# Fitting an antibody to a helical repeat surface

This site on a tetratricopeptide repeat protein from Staphylococcus aureus poses a mixed chemical problem. Its helices and short loops set charged and polar groups beside aromatic and aliphatic ones, so a binder must cover nonpolar surface without stranding groups that need hydrogen bonds.

Target: NIYNKLIRDDMTSGNYDNAQNIVKQTINKNYADDQTYYLSGMIMATINSKSEGMTEWERGLRMFPKSGLLNFELAIANRSLNDDEKALKYVRKALNTDPKNTDYINLEKELTKSNESKNK

Starting antibody Fv: VH: EVQLQQSGAELARPGASVKLSCKASGYTFTNAMRQWVKQRPGQGLEWIGAISFSNGDTRYIQNFKGKATLTADKSSSTAYMQLSSLASEDSAVYYCARFEFGPRSLTMDYWGQGTSVTVSS VL: DIVMTQSPASLSMAIGEKVTIRCITSTDESLYVNWYQQKPGEPPKLLISEYNKRMPGVPSRFSSSGYGTDFVFTIENMLSEDVADYYCLQVYKLLRTFGGGTKLEIK

Folding the sequences together gives this model.
Amino acid sequence: NIYNKLIRDDMTSGNYDNAQNIVKQTINKNYADDQTYYLSGMIMATINSKSEGMTEWERGLRMFPKSGLLNFELAIANRSLNDDEKALKYVRKALNTDPKNTDYINLEKELTKSNESKNK
Amino acid sequence: EVQLQQSGAELARPGASVKLSCKASGYTFTNAMRQWVKQRPGQGLEWIGAISFSNGDTRYIQNFKGKATLTADKSSSTAYMQLSSLASEDSAVYYCARFEFGPRSLTMDYWGQGTSVTVSS
Amino acid sequence: DIVMTQSPASLSMAIGEKVTIRCITSTDESLYVNWYQQKPGEPPKLLISEYNKRMPGVPSRFSSSGYGTDFVFTIENMLSEDVADYYCLQVYKLLRTFGGGTKLEIK
Repeated sequence: NIYNKLIRDDMTSGNYDNAQNIVKQTINKNYADDQTYYLSGMIMATINSKSEGMTEWERGLRMFPKSGLLNFELAIANRSLNDDEKALKYVRKALNTDPKNTDYINLEKELTKSNESKNK
Repeated sequence: EVQLQQSGAELARPGASVKLSCKASGYTFTNAMRQWVKQRPGQGLEWIGAISFSNGDTRYIQNFKGKATLTADKSSSTAYMQLSSLASEDSAVYYCARFEFGPRSLTMDYWGQGTSVTVSS
Repeated sequence: DIVMTQSPASLSMAIGEKVTIRCITSTDESLYVNWYQQKPGEPPKLLISEYNKRMPGVPSRFSSSGYGTDFVFTIENMLSEDVADYYCLQVYKLLRTFGGGTKLEIK
């Protein structure tokens, strides 16, 4: 997706206003995919806040509910908020899409250890 | 393979100014944001600020507002930092670094070798 | 501006022991804390980014974890080559703040 490349180029150059404008254009033209919403959330988490980044990833999941990428980002975000129960649900959805992804596997293992410690 | 090449050591008197440079080269796009970090002898790292090559926007941590001025030359992929009104506490090594783009990471992954600035009376 | 409090300032450990370094941030809105290693005369080197993502070539004995405002960096089974200064870094609203650093030495 050429629009995603342009968004990434702008983020790397620090041109976040233009990156957001391209995100808006990509969505309005119906070219957005799950990577587009991933990048939108990264922009918002970087320039504004974690919660605004999460809002964008949640918006992306409504459009692409099986996205391993978006589910993984929300798993990480919920873990950072100490909500391991939600984090585990999200990473397991990511694993349903890509069961051999080592990042997803590793996060699930860590969250499972943490839940067991809290329950005991 | 991005390389950041910083200018050579500076010796300056109190009250003077120096201008440090940081040139990017490599196989990939070289106009990524450039960031600057200070380290006094035997002390920790201090982030100074960053500059965008695309629009010239700068951002500084409060302690360096008025002390550091960042500029960039897009055509040479070179960032500059001017330090003004030099005092002994400005004696340090100054690093430049850039973002490394990755799927989940916007971090300082490439560093220059550092430039030593010595302010002596 | 945000504050990044890193502890301890120095640490002496024997070979094979577990090293623990902690950073506490003044804001819970940052998703990530990055960890850097710096050896004398060298620029800092990124070891771990984001959620426990080790950079290429970084051994598995290095890890990190964190919740909310508390972040922990761990070296399992310390080796002599791990003698260095260590820093956490936080990003918030396009600004970056290093912790004060931890000097790690062999006991």

All structures and binding effects here come from computation, not measurement. H: and L: mark the antibody's heavy and light chains, each numbered sequentially, and target residues have no prefix. Each step tests a swap against the baseline, the best design so far.

## Step 1: H:A32K

H:A32, in CDR-H1, grazes T12 and S13. What H:A32K produces is essentially unaltered predicted binding, so the baseline stands. Lysine packs against T12 and hydrogen-bonds to it, but a new contact need not bring a net gain.

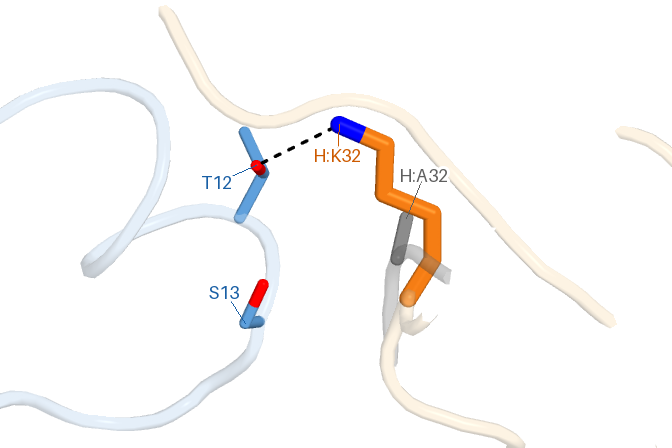
H:A32K beside T12 and S13, with the old side chain gray, the new one orange and target residues blue. The close-ups each come from a single predicted structure, whose polar contacts are dashed; a bond that most other predictions lack is treated as absent in the text.

## Step 2: L:L31I

L:L31, in CDR-L1, rests against K50, W57 and A77. The L:L31I variant is predicted to bind about as strongly as the baseline and is set aside. Isoleucine keeps only the K50 contact, which suggests some latitude in aliphatic shape.

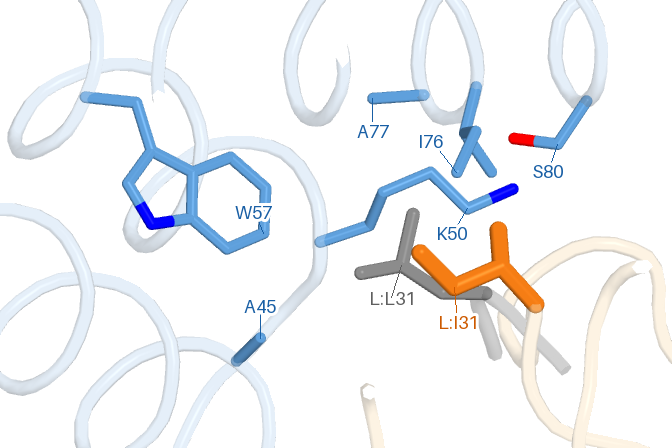
L:L31I with K50, W57 and A77.

## Step 3: H:F101T

H:F101, in CDR-H3, lies against R8. For H:F101T, the prediction is no real change, and phenylalanine stays. Threonine gives up R8 and hydrogen-bonds to T12, perhaps an even trade.

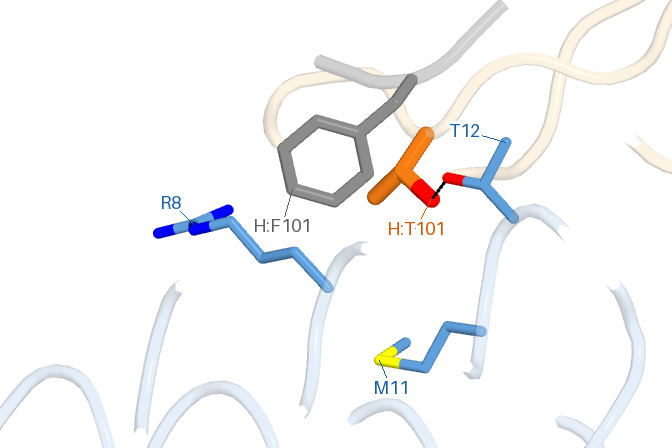
H:F101T with R8, M11 and T12.

## Step 4: L:E29S

L:E29, in CDR-L1, brushes S49, K50 and S51. The computed verdict on L:E29S is roughly unchanged binding, so it is dropped. Serine makes no steady contact, and the pose shifts. New packing on R8, L69 and K50 may offset the loss of L:Y51 against I76 and the L:K53 salt bridge to D103.

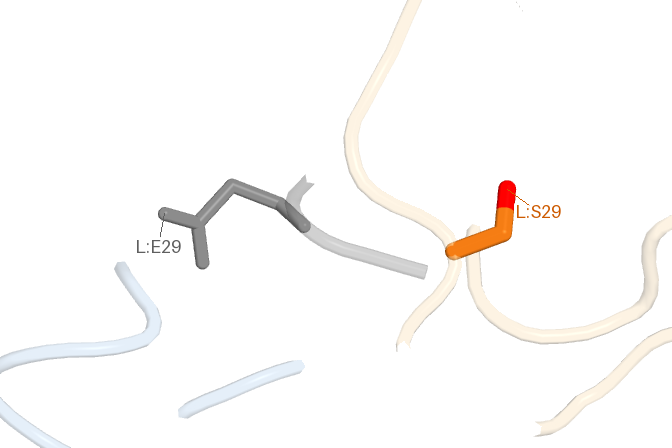
L:E29S, with the old binder laid onto the new pose.

## Step 5: L:V91N

L:V91, in CDR-L3, has no steady target contact. L:V91N produces tighter predicted binding and joins the baseline. Asparagine only skims T46, but nearby L:K93 gains a backbone-to-backbone hydrogen bond with that residue, while the L:K53 bridge to D103 goes. The benefit may lie in how the loop sits.

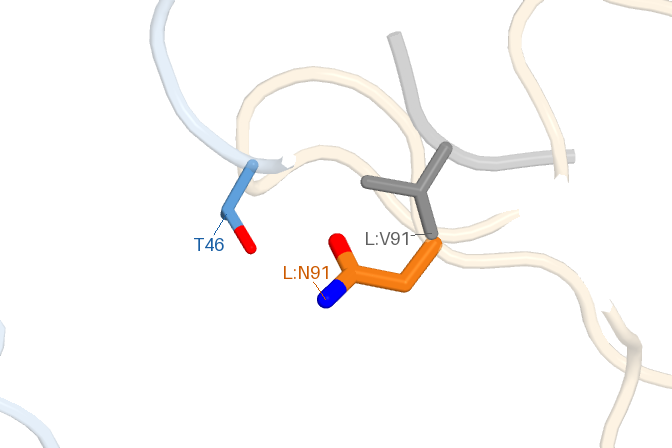
L:V91N beside T46.

## Step 6: L:S30Q

L:S30, in CDR-L1, makes no lasting contact with the target. The L:S30Q variant appears in the model to bind about as strongly as the baseline, and serine remains. Glutamine finds no partner either, though L:L94 picks up I47. A longer neutral side chain seems tolerated.

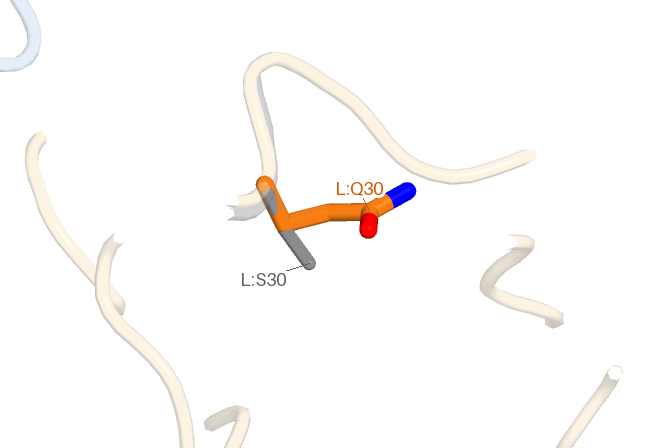
Close-up of L:S30Q.

## Step 7: H:G102L

H:G102, in CDR-H3, just reaches R8. H:G102L registers no clear predicted change and is not kept. Leucine makes no steady contact. H:R104 gains F72 packing and an E73 salt bridge, and L:L94 meets I47, but contacts with T12, M42 and Y38 lapse. These changes may cancel.

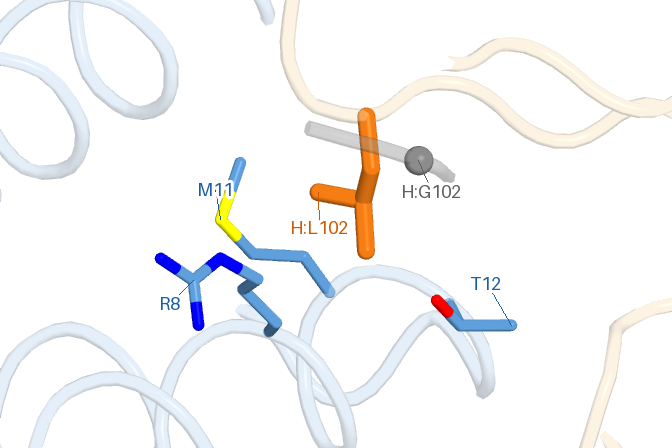
H:G102L with R8, M11 and T12, the old binder laid onto the new pose.

## Step 8: H:M108K

H:M108, in CDR-H3, does not steadily touch the target. The verdict on H:M108K is improved predicted binding, and the baseline takes it on. Lysine also stays off the target, while H:F29 newly packs against D9. The effect is presumably indirect, and the contacts do not reveal how it arises.

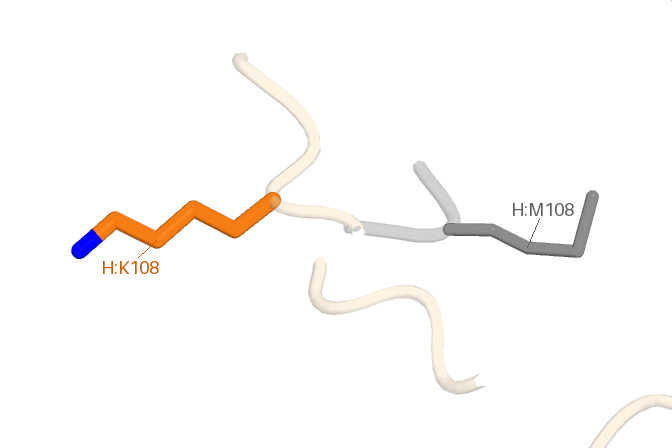
H:M108K, with the old binder laid onto the new pose.

## Step 9: H:S52D

H:S52, in CDR-H2, hydrogen-bonds to the backbone of S13. H:S52D yields much weaker predicted binding and is discarded. Aspartate merely brushes S13, G14 and N15, and the hydrogen bonds from H:N31 to S13 and H:N55 to N15 disappear. A carboxylate cannot donate a hydrogen bond as a hydroxyl can, which probably unsettles this network.

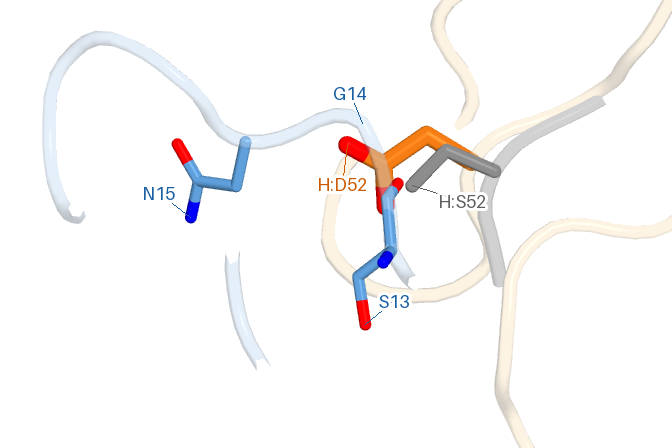
H:S52D with S13, G14 and N15.

## Step 10: L:L31H

L:L31 still lies against K50, W57 and A77. The L:L31H variant is expected to bind far less strongly than the baseline, so leucine stays. Histidine holds no steady contact, and the heavy chain loses hydrogen bonds to N15 and H:E100 packing on T12. Since isoleucine is tolerated, this patch likely prefers an aliphatic group to a polar ring.

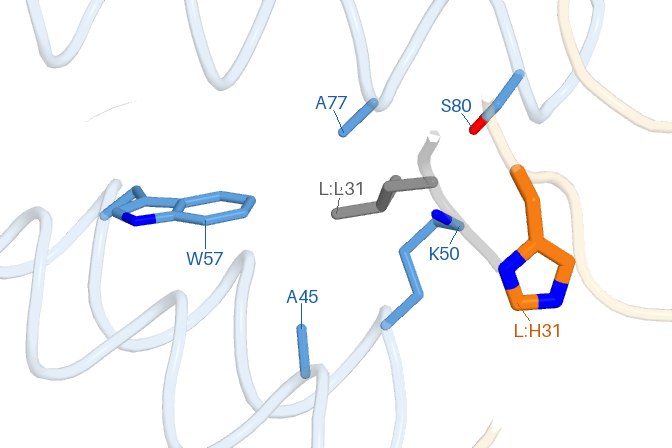
L:L31H with K50, W57 and A77.

## Step 11: L:S30D

In the current baseline, L:S30 lightly touches K50. L:S30D is a large predicted regression and is left behind, though no reliable pose emerges, so its contacts are unknown. Given the tolerance for glutamine, the trouble might be added negative charge beside L:D28 and L:E29.

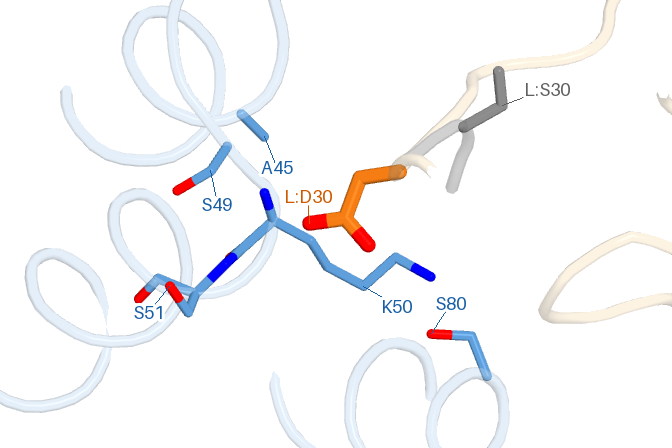
L:S30D laid onto the earlier design's pose, with S49, K50 and S51.

## Step 12: H:A32K

H:A32 still grazes T12 and S13, now in a baseline carrying L:V91N and H:M108K. The computed verdict on H:A32K is reduced binding, and alanine stays. Lysine engages T12 as before, but H:F29 loses its packing on D9 and T12. A swap that was neutral may now cost something because it disturbs packing acquired since.

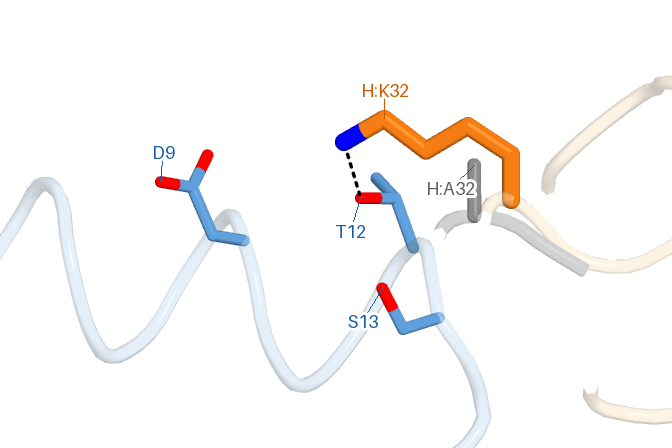
H:A32K with D9, T12 and S13.

## Step 13: L:N52V

L:N52, in CDR-L2, has a glancing contact with D103. What L:N52V produces is tighter predicted binding, and it is carried forward. Valine packs against F72, plausibly a better partner for a nonpolar group than for an amide. H:R59 and L:G68 gain hydrogen bonds to the backbones of G14 and S80, and L:Y92 meets N48. L:L31 lets go of A77, and L:Y51 of E110.

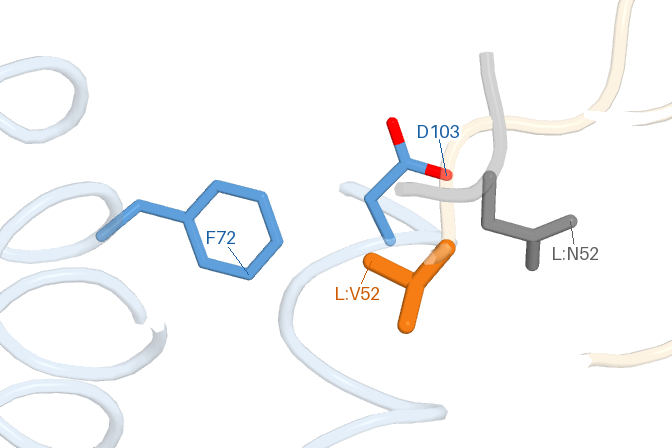
L:N52V with F72 and D103.

## Step 14: H:G102D

H:G102 remains at the edge of R8. The H:G102D variant is modelled to bind far less strongly than the baseline and is not adopted. Aspartate forms a salt bridge with R8 and both packs against and hydrogen-bonds to Y38, yet H:N31, H:S54 and H:N55 lose their bonds to S13 and N15. Leucine fits here, so bulk alone is an unlikely cause. The new polar contacts may pull the heavy chain out of register.

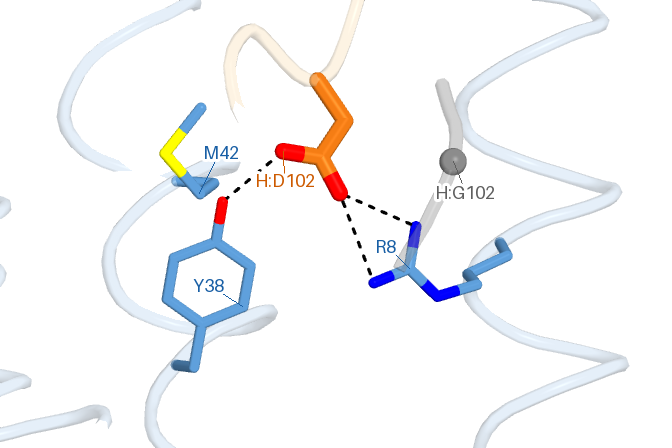
H:G102D with R8, Y38 and M42, the old binder laid onto the new pose.

## Step 15: H:S54A

H:S54, in CDR-H2, hydrogen-bonds to N15. For H:S54A, the prediction is little change, and the baseline stands. Alanine loses that bond and only skims S13. The hydroxyl seems dispensable, perhaps because H:N55 also serves N15.

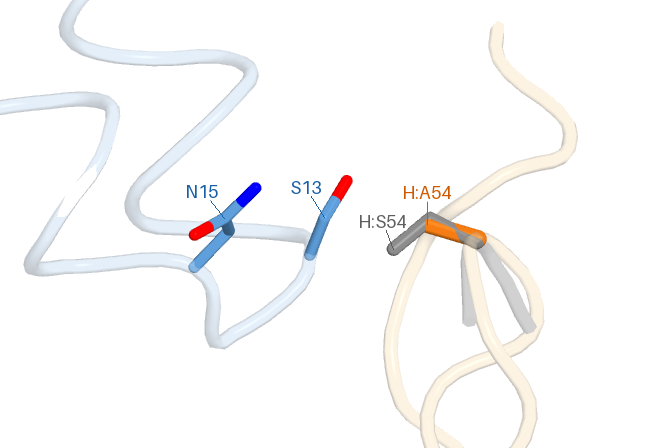
H:S54A with S13 and N15.

## Step 16: H:P103S

H:P103, in CDR-H3, brushes R8 and Q35. The verdict on H:P103S is sharply reduced predicted binding, so proline remains. Serine grazes R8 and Y38, and H:R104 gains a salt bridge to E73, but H:R59 loses G14 and L:Y92 loses T46. Proline restricts the backbone and probably helps hold the loop's shape.

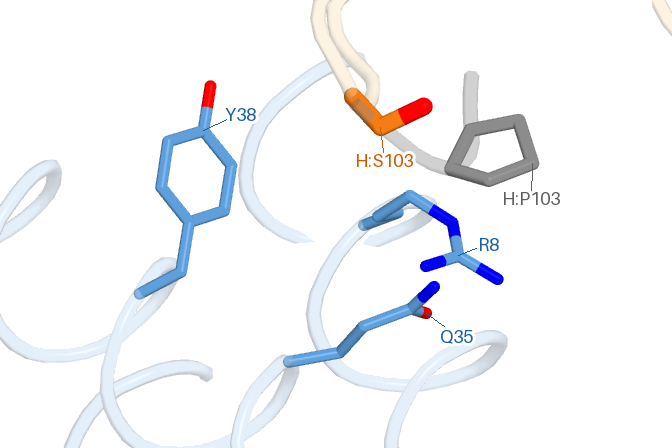
H:P103S with R8, Q35 and Y38.

## Step 17: H:F53P

H:F53, in CDR-H2, has no steady target contact. H:F53P produces much weaker predicted binding and is dropped. Proline makes no contact either. H:F29 leaves D9 and T12, and L:Y92 leaves T46, despite gains at F72, E73 and A77. Losing the ring or constraining the backbone may distort the neighboring loops.

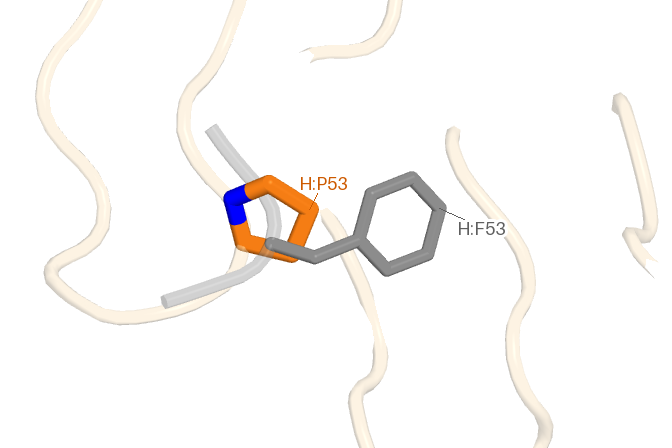
Close-up of H:F53P.

## The design with L:V91N, H:M108K and L:N52V

The best design overall carries these three swaps. It is predicted to bind far better than the start, and its modelled interface is confident.

Final sequence: VH: EVQLQQSGAELARPGASVKLSCKASGYTFTNAMRQWVKQRPGQGLEWIGAISFSNGDTRYIQNFKGKATLTADKSSSTAYMQLSSLASEDSAVYYCARFEFGPRSLTKDYWGQGTSVTVSS VL: DIVMTQSPASLSMAIGEKVTIRCITSTDESLYVNWYQQKPGEPPKLLISEYVKRMPGVPSRFSSSGYGTDFVFTIENMLSEDVADYYCLQNYKLLRTFGGGTKLEIK

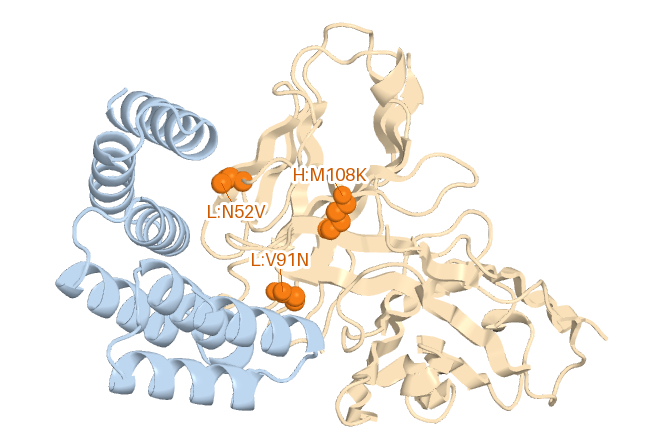
The final complex, with the target pale blue, the binder pale orange and the changed side chains as orange spheres.

## What this target wants

The predictions favor a heavy chain that hydrogen-bonds along T12 to N15, largely to backbone atoms, through H:N31, H:M33, H:S52, H:N55, H:R59 and H:F101. A small hydroxyl suits H:52, while the one at H:54 is optional. Alanine at H:32 appears to let H:F29 pack on D9 and T12.

In the light chain, they favor aliphatic side chains at L:31, against K50, W57 and I76, and at L:52, against F72. L:Y32 and L:K53 supply polar partners for E73, and L:Y92, L:K93 and L:L94 cover T46 to N48. Positions with little direct contact matter too, with asparagine favored at L:91, lysine at H:108, proline at H:103 and phenylalanine at H:53.

The predictions argue against aspartate at H:52, H:102 and, less certainly, L:30. They also disfavor histidine at L:31, serine at H:103, proline at H:53 and, in the improved background, lysine at H:32. Above all, they favor preserving the contacts from D9 to N15 over adding a salt bridge at their expense.